Substitutions in a minibinder against a DNA polymerase V subunit

The target is the autoproteolytic subunit of translesion error-prone DNA polymerase V from Alphaproteobacteria.

Target sequence: MNKNDGDIEGGLTPIPYLLSRISAGFPSPADDYIENNLSLSELLIRNHLSTFLMKTSGDSMIDVGINDGDILVVDRSIEAKNRDIVIAILEGNLTVKRLLFKTNGLVVLKSENTAYKDIKIPESTDLEIWGVVTSVIHQFIK

Starting binder sequence: GLALIERQRRRRERPDGTIVIVDTDVYQNTDDPRELFVTIIIRIERDGEVQEFEEEFLIKLMN

This is the structural model for those sequences.
């Protein structure tokens, strides 16, 4: 169980870990093999200084293939666009949602699970996008 | 199906004689090119002993 990292409520998965070695391959005390995964890093990570790994919990994004325990690759240098999957700061918590800009100026944070309601962001609410999710890593349990 | 799109092997010998070999294979799902299957095999040989670790990942490219 990943305590204190983002198990705030069912379906919402803010993860306070900002650094992980999973993007460089198998986490191990043998740091030499990190360099050996340069091709995977280049595929997944466009800017190592702005890219972070975050662990998800819950099922609020299951319809886009983000499952409990998956790792999100998040790039903080990317300007979020309509329909991007983002890490948003909402009421002081990090949450994973789909960002929707509606034609009337309304901003919606959508869960990709029909069991959850959309969050409409009123003009009086400061919405901060922490980063854009560029890929999802599912590790098969051995 | 899966199509192999990248294969890498890196070998390093450490000053204490330890040999580290990392094999990385990346496959792309031909029916959904945003899905990648990655296998990473790490072989560590030290003092006549061999440790081998294997990790398998499904990676979904978003955006």
């Amino acid at each position: 169980m990943n305590k204190n990292d983002g198990d705030i409520e069912g379906g919402l998965t803010p993860i306070p870990y900002l650094l992980s070695r999973i993007s460089a391959g198998f986490p191990s005390p043998a740091d030499d093999y990190i360099e050996n995964n340069l091709s995977l890093s280049e595929l997944l990570i466009r800017n190592h200084l702005s890219t972070f790994l975050m662990k998800t919990s819950g099922d609020s994004m299951i319809d886009v293939g983000i499952n409990d325990g998956d790792i999100l690759v998040v790039d903080r240098s990317i300007e979020a666009k309509n329909r991007d999957i983002v890490i948003a700061i909402l009421e002081g918590n990090l949450t994973v949602k789909r960002l929707l800009f509606k034609t009337n100026g309304l901003v919606v944070l959508k869960s990709e699970n029909t069991a959850y309601k959309d969050i409409k962001i009123p003009e009086s609410t400061d919405l901060e996008i922490w980063g854009v999710v560029t890929s999802v890593i599912h590790q098969f349990i051995k | 199906g899966l199509a192999l799109i990248e294969r890498q092997r890196r070998r390093r010998e450490r000053p204490d004689g330890t040999i580290v070999i990392v094999d990385t294979d990346v496959y792309q799902n031909t029916d959904d090119p945003r899905e990648l299957f990655v296998t990473i095999i790490i072989r560590i040989e030290r003092d006549g002993e061999v440790q081998e670790f294997e990790e398998e990942f499904l990676i979904k490219l978003m955006n």

All structures and binding outcomes here are computational estimates, and none has been measured.

Round 1. Problem: Does Ile40 to Gln, in the binder's third strand, improve binding to the target? Solution: No, it is predicted to be roughly neutral. Ile40 only grazes target Gly25, and Gln40 only grazes target Asn37 and Leu40, so little seems to be at stake. Elsewhere, binder Val20 gains contact with target Tyr33 while binder Ile42 leaves target Phe26. The starting design remains the parent sequence.

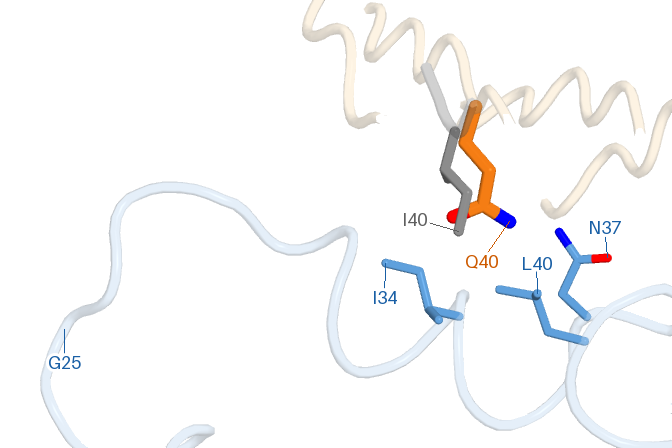
Ile40 to Gln, with the old side chain gray, the new one orange, and target Gly25, Ile34, Asn37 and Leu40 blue. In every panel, a dashed line is a polar contact in that particular model; the text counts only contacts that most of the models share.

Round 2. Problem: Is Glu54 to Asp with Glu55 to Lys, in the fourth strand, affinity-enhancing, affinity-reducing or neutral? Solution: Strongly affinity-reducing, by prediction. In the parent sequence, Glu54 brushes target Lys142, while Glu55 rests on target Phe26 and hydrogen-bonds to target Gln139. The variant cannot be placed reliably on the target, so its contacts offer no explanation and neither substitution can be singled out. Both are dropped.

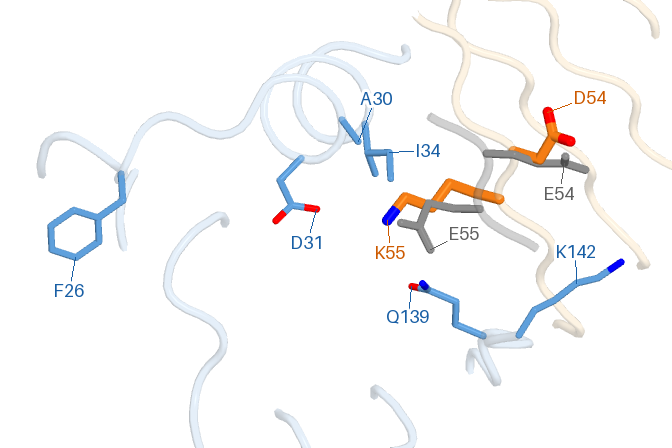
Glu54 to Asp and Glu55 to Lys, with target Phe26, Gln139 and Lys142.

Round 3. Problem: After Phe53 to Tyr and Glu56 to Lys, in the fourth strand, how well does this binder bind? Solution: About as well as before, the prediction says. The binder shifts, and Tyr53 loses the contact Phe53 has with target Phe26. Lys56 keeps both the packing and the backbone hydrogen bond to target Phe140, plausibly because neither requires a particular charge. The parent sequence stands.

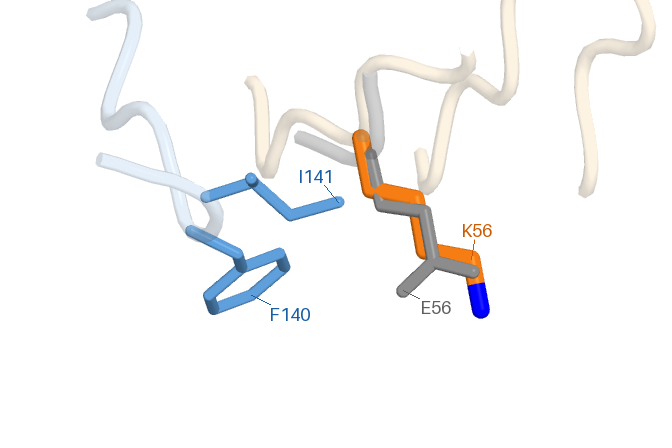
Glu56 to Lys beside target Phe140 and Ile141, with the old binder laid onto the new pose.

Round 4. Problem: Do Phe57 to Tyr, in the fourth strand, and Asn63 to Gln, in the terminal loop, bring stronger binding than the parent sequence has? Solution: Yes, stronger binding is predicted. Tyr57 stays against target Ile137 and Gln139 but leaves Ile22. The longer Gln63 settles on target Thr134, which Asn63 hardly reaches. Binder Arg10 gains target Leu38 and binder Thr24 hydrogen-bonds to target Ser39, although binder Glu55 loses its bond to Gln139. The credit cannot be divided, and both substitutions enter the parent sequence.

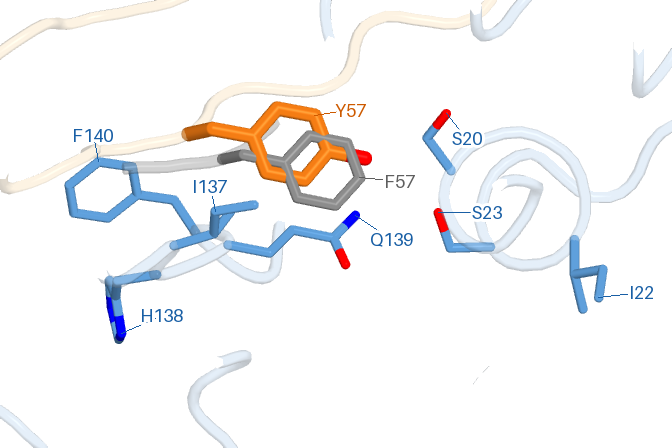
Phe57 to Tyr, with target Ile22, Ile137 and Gln139.

Round 5. Problem: Is Arg10 to Tyr, in the first strand, with Met62 to Asn, in the terminal loop, harmful or helpful to the complex? Solution: Very harmful to predicted binding. Arg10 lies against target Leu38, while Met62 nestles among target Val64, Ile85 and Val133 through Val136, with a backbone hydrogen bond to Thr134. No dependable arrangement emerges for the variant. A short polar amide probably suits that largely hydrophobic patch poorly, though the pairing leaves the cause open. Neither substitution is kept.

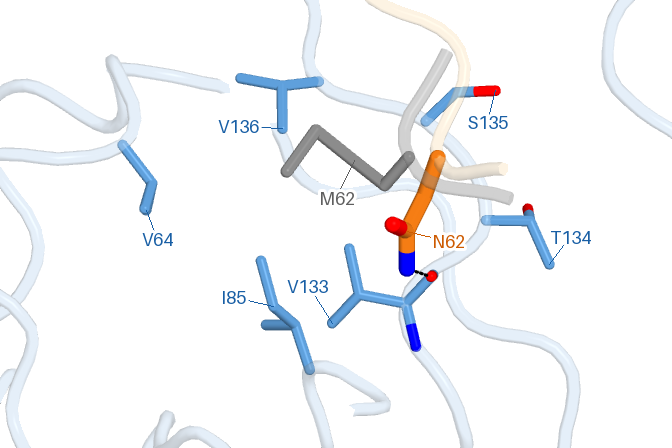
Met62 to Asn, with target Val64, Ile85, Val133 and Val136.

Round 6. Problem: Would you say that Gln8 to Thr, in the first strand, with Met62 to Phe raises binding? Solution: It does, as computed. Gln8 skims target Ser39 and Glu42, whereas Thr8 hydrogen-bonds to Ser39; binder Thr24 loses its own bond to that serine as the pose shifts. Phe62 keeps the backbone bond and most of methionine's neighbours, exchanging target Val64 for Ile66. The ring may fill the hydrophobic patch better, but either substitution could be responsible. Both are carried forward.

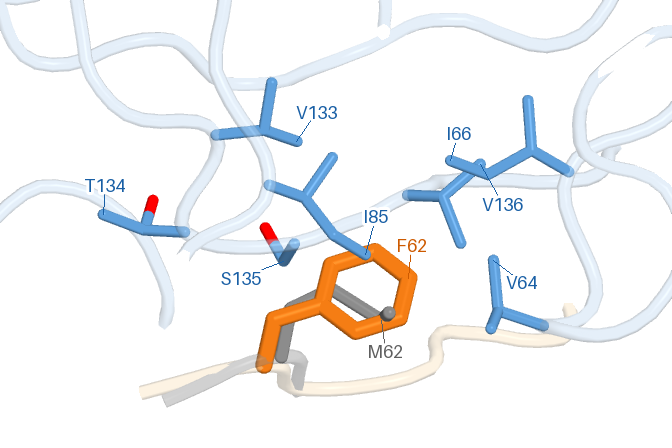
Met62 to Phe, with target Val64, Ile66, Ile85 and Val136.

Round 7. Problem: Does Val20 to Met, in the second strand, with Tyr57 to Glu improve binding? Solution: No, it makes predicted binding much worse. The binder moves, and Met20 loses valine's contact with target Tyr33. Glu57 still meets target Ile137 and Gln139 and even hydrogen-bonds to the latter. Binder Glu6 gains target Ser39, while binder Val26 leaves target Leu43. A carboxylate may be a poor replacement for a ring beside an isoleucine, though Met20 could share the blame. The pair is discarded.

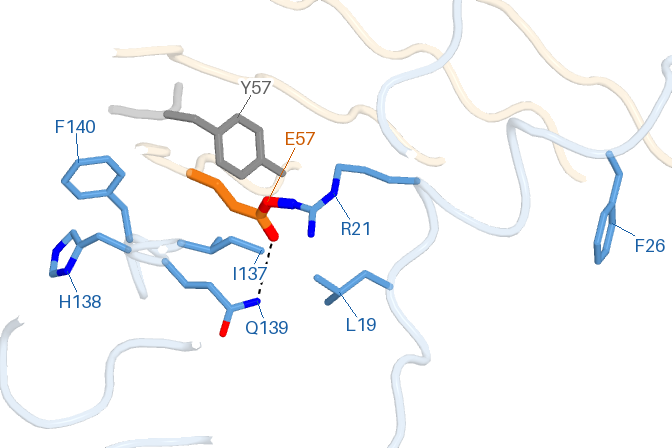
Tyr57 to Glu, with target Ile137, His138 and Gln139.

Round 8. Problem: How would you classify Glu56 to Arg with Tyr57 to Ala: affinity-enhancing, affinity-reducing or neutral? Solution: Affinity-reducing, according to the prediction. In a shifted pose, Arg56 keeps its hold on target Phe140 but loses glutamate's salt bridge to target Lys142, whose charge it now shares. Ala57 scarcely reaches target Ile137 and Gln139, which tyrosine covers. Either loss could matter, and the parent sequence is unchanged.

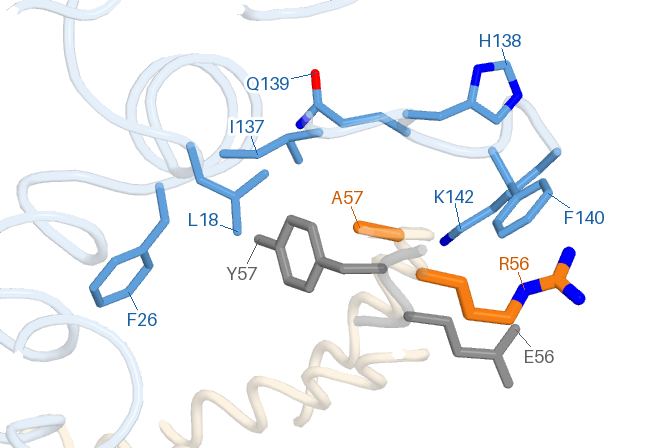
Glu56 to Arg and Tyr57 to Ala, with target Ile137, Gln139, Phe140 and Lys142.

Round 9. Problem: After Glu55 to Lys alone, how well does this binder bind? Solution: It is expected to bind about as well as before. Glu55 lightly touches target Pro27 and Gln139, whereas Lys55 forms a salt bridge with target Asp32. As the pose shifts, binder Arg10 bonds to target Glu35 and Ser39, and binder Leu36 leaves target Leu43. The new polar pairs may only repay the cost of shedding water. This casts suspicion on Asp54 or the combination in round 2, although the parent sequence differs. Lys55 is not kept.

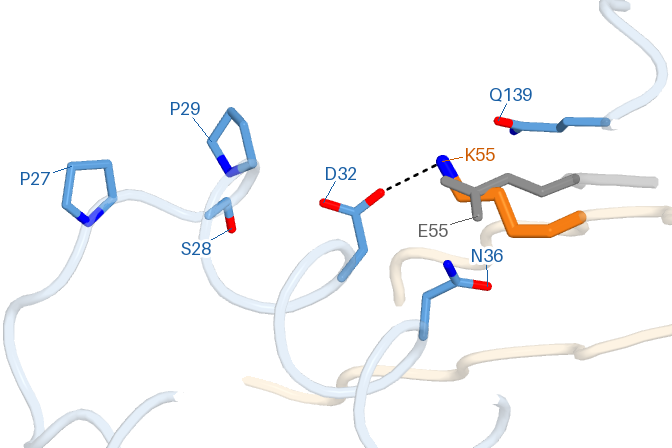
Glu55 to Lys, with target Pro27, Asp32 and Gln139.

Round 10. Problem: Does Tyr57 to Gln bring about stronger binding than that of the parent sequence? Solution: No, modelled binding weakens. Gln57 lies against the same target residues, Ile137 and Gln139. Binder Ile59 gains target Leu40, and binder Phe37 loses target Phe140. This substitution isolates position 57 and suggests that a broad ring covers the surface better than a flexible polar chain, which also fits the Glu and Ala variants. Tyr57 stays.

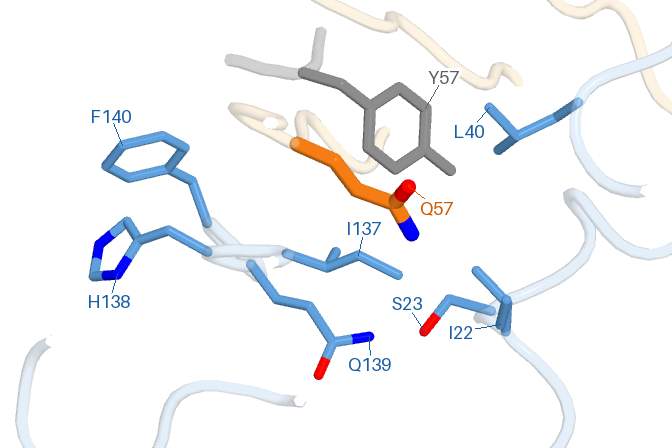
Tyr57 to Gln, with target Leu40, Ile137, Gln139 and Phe140.

Round 11. Problem: Is Arg12 to Tyr, in the first strand, harmful or helpful to the complex? Solution: Neither; the prediction is roughly neutral. Arginine's salt bridge to target Glu35 gives way to tyrosine's packing against target Leu38. Binder Val20 also meets target Ile34, and binder Thr24 regains its hydrogen bond to target Ser39. The exchange appears to be even, and the parent sequence keeps Arg12.

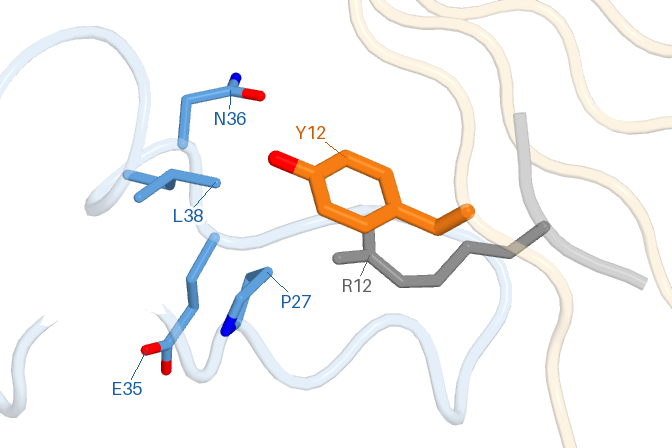
Arg12 to Tyr, with target Glu35 and Leu38.

Round 12. Problem: Does Glu55 to His with Phe62 to Glu raise binding? Solution: It doesn't; it lowers predicted binding sharply. Glu55 has only glancing contacts, but Phe62 sits against target Ile66, Ile85 and Val133 through Val136. The variant has no trustworthy bound pose. Putting a charge into that hydrophobic patch is the likelier cause, although His55 is not tested separately. Both substitutions are dropped.

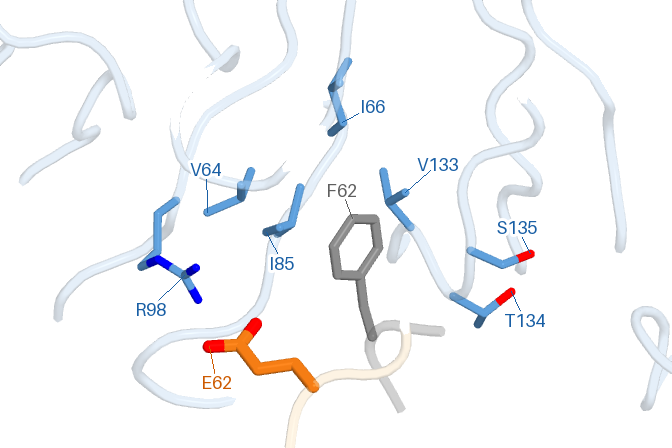
Phe62 to Glu near target Ile66, Ile85 and Val133, with the variant laid onto the earlier design's pose.

Round 13. Problem: Does Leu36 to Pro, in the third strand, improve binding to the target? Solution: No, computed binding becomes far worse. Leu36 leans on target Leu43, and with proline no convincing complex is found. That contact disappears harmlessly in round 9, so the trouble probably lies in the backbone: proline lacks an amide hydrogen and can disrupt a strand. Leu36 is retained.

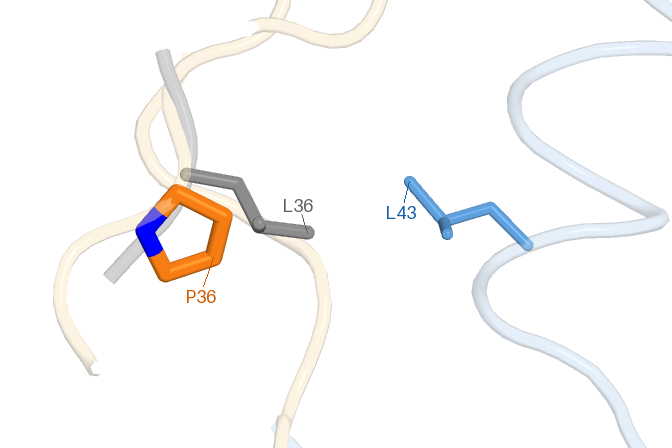
Leu36 to Pro beside target Leu43, with the variant laid onto the earlier design's pose.

Round 14. Problem: Should Glu6 to Gly, in the first strand, be classed as affinity-enhancing, affinity-reducing or neutral? Solution: Affinity-enhancing, by prediction. Glu6 sits near the like charge of target Glu42, whereas Gly6 merely brushes target Leu38, so relief of repulsion is a reasonable inference. The pose also changes: binder Val22 and Val26 gain target Tyr17 and Leu40 respectively, binder Val26 and Leu36 leave target Leu43, and binder Arg10 comes near the like charge of target Arg21. Gly6 joins the parent sequence.

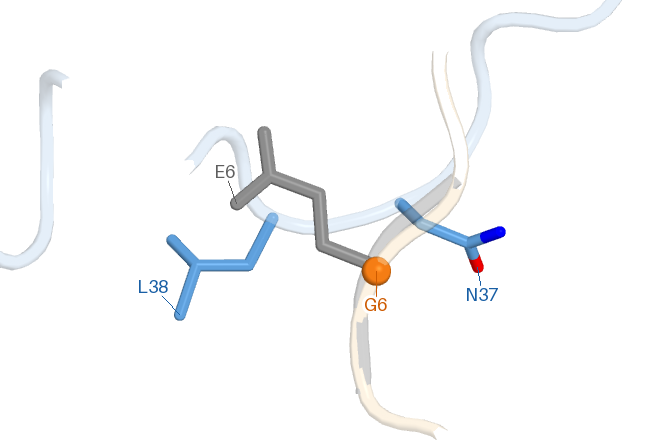
Glu6 to Gly near target Asn37 and Leu38, with the old binder laid onto the new pose.

Round 15. Problem: After Val38 to Ala, in the third strand, and Phe62 to Glu, how well does this binder bind? Solution: Much less well than before, the prediction says. Ala38 still reaches target Leu40. Glu62 keeps the backbone bond to target Thr134 but loses Ile66. In the shifted pose, binder Gln63 adds a backbone bond to Thr134, while binder Val22 and Ile40 leave target Tyr17. Backbone bonds apparently cannot offset a charge among hydrophobic side chains, though the smaller Ala38 may also contribute. Neither is adopted.

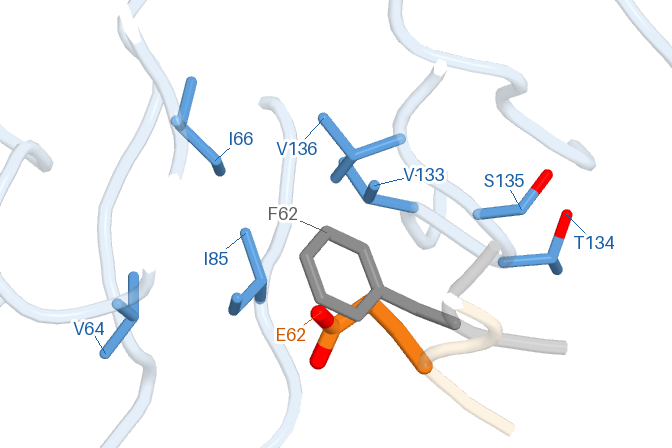
Phe62 to Glu, with target Ile66, Ile85, Thr134 and Val136.

Round 16. Problem: Do Gly6 to Met and Arg14 to Asn, both in the first strand, give stronger binding than the parent sequence has? Solution: No, binding is predicted to weaken. Met6 rests on target Ser39, replacing glycine's faint contact with target Leu38, and neither residue at binder position 14 holds the target steadily. The binder shifts, and its Val22 and Ile40 lose target Tyr17. Bulk at position 6 may disfavor the pose that glycine permits, but the contacts do not settle this. Both are set aside.

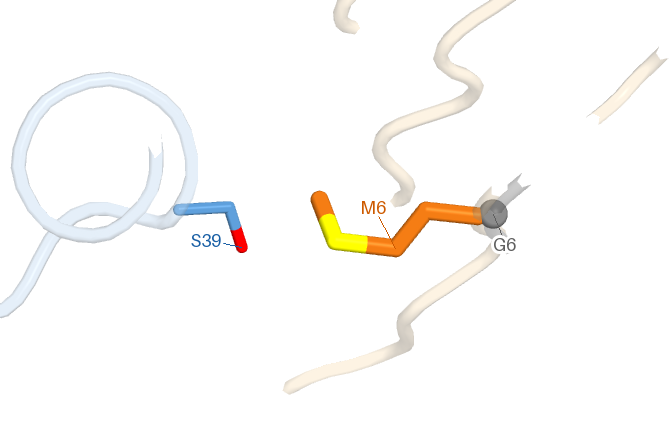
Gly6 to Met beside target Ser39, with the old binder laid onto the new pose.

Round 17. Problem: Is Leu58 to Gln, in the fourth strand, with Phe62 to Asn harmful or helpful? Solution: Severely harmful to modelled binding. Leu58 makes a backbone hydrogen bond to target His138 and presses against target Phe140, while Phe62 occupies the patch around target Ile85. The variant finds no reliable placement. Turning two hydrophobic side chains into amides probably removes important packing, in unknown shares. The parent sequence stands.

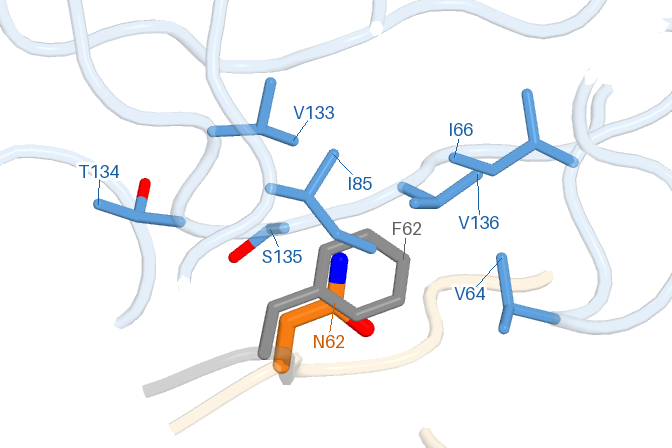
Phe62 to Asn, with target Ile66, Ile85, Val133 and Val136.

Round 18. Problem: Would you say that Ile5 to Leu, in the first strand, raises binding? Solution: It doesn't; predicted binding is flat. Ile5 skims target Asn37, Leu38 and Leu43, whereas Leu5 packs against Leu38 and makes a backbone hydrogen bond to target Asn36. Binder Val26 also gains Leu38, and binder Glu54 forms a salt bridge with target Lys142. These added contacts leave the flat result unexplained. Ile5 stays.

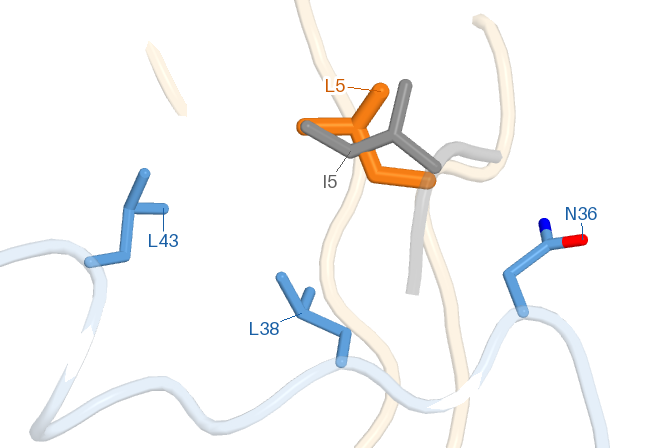
Ile5 to Leu, with target Asn36, Leu38 and Leu43.

Round 19. Problem: Does Arg10 to Tyr with Lys60 to Ile, in the first and fourth strands, improve binding? Solution: Yes, it is predicted to. Tyr10 removes a positive charge near target Arg21 and lies on target Ala24. Ile60 keeps lysine's backbone bond to target Val136 and adds packing against Val136 and Gly65, while binder Phe62 gains target Val64. Binder Val22 and Ile40 lose target Tyr17, and binder Phe37 loses target Phe140, so those contacts seem dispensable. Reduced repulsion, added hydrophobic contact or both could explain the gain. Both substitutions are kept.

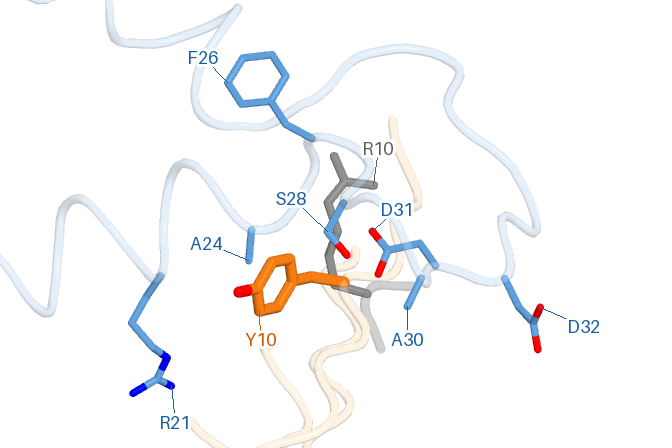
Arg10 to Tyr, with target Arg21, Ala24 and Phe26.

The best design is that of round 19, with predicted binding far better than at the start. It carries Glu6 to Gly, Gln8 to Thr, Arg10 to Tyr, Phe57 to Tyr, Lys60 to Ile, Met62 to Phe and Asn63 to Gln.

Final binder sequence: GLALIGRTRYRRERPDGTIVIVDTDVYQNTDDPRELFVTIIIRIERDGEVQEFEEEYLIILFQ

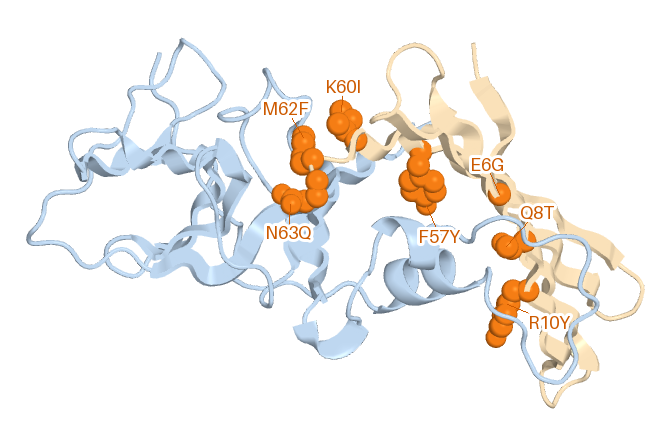
The whole final complex, with the target pale blue, the binder pale orange and the side chains that differ from the start as orange spheres.

What, then, does this target want from a binder? The predictions favor a strand and terminal loop that pair with its backbone, joining binder positions 56, 58, 60 and 62 to target Phe140, His138, Val136 and Thr134. Along this stretch they favor an aromatic ring at 57, over target Ile137 and Gln139, and a large hydrophobic side chain at 62, against target Val64, Ile66 and Ile85. Between them, the best design has aliphatic residues at 58 to 60, and its Ile5, Val26, Val38 and Ile59 cover the target's helical Leu40, Leu43 and Leu44.

In the binder's first strand, the predictions favor Gly at 6 and, on the evidence of paired substitutions, Thr at 8 and Tyr at 10. They argue against polar or charged residues at 62, losing the ring at 57, proline at 36, and probably like charges near target Glu42 or Arg21. Extra salt bridges and hydrogen bonds alone are no guarantee of better predicted binding.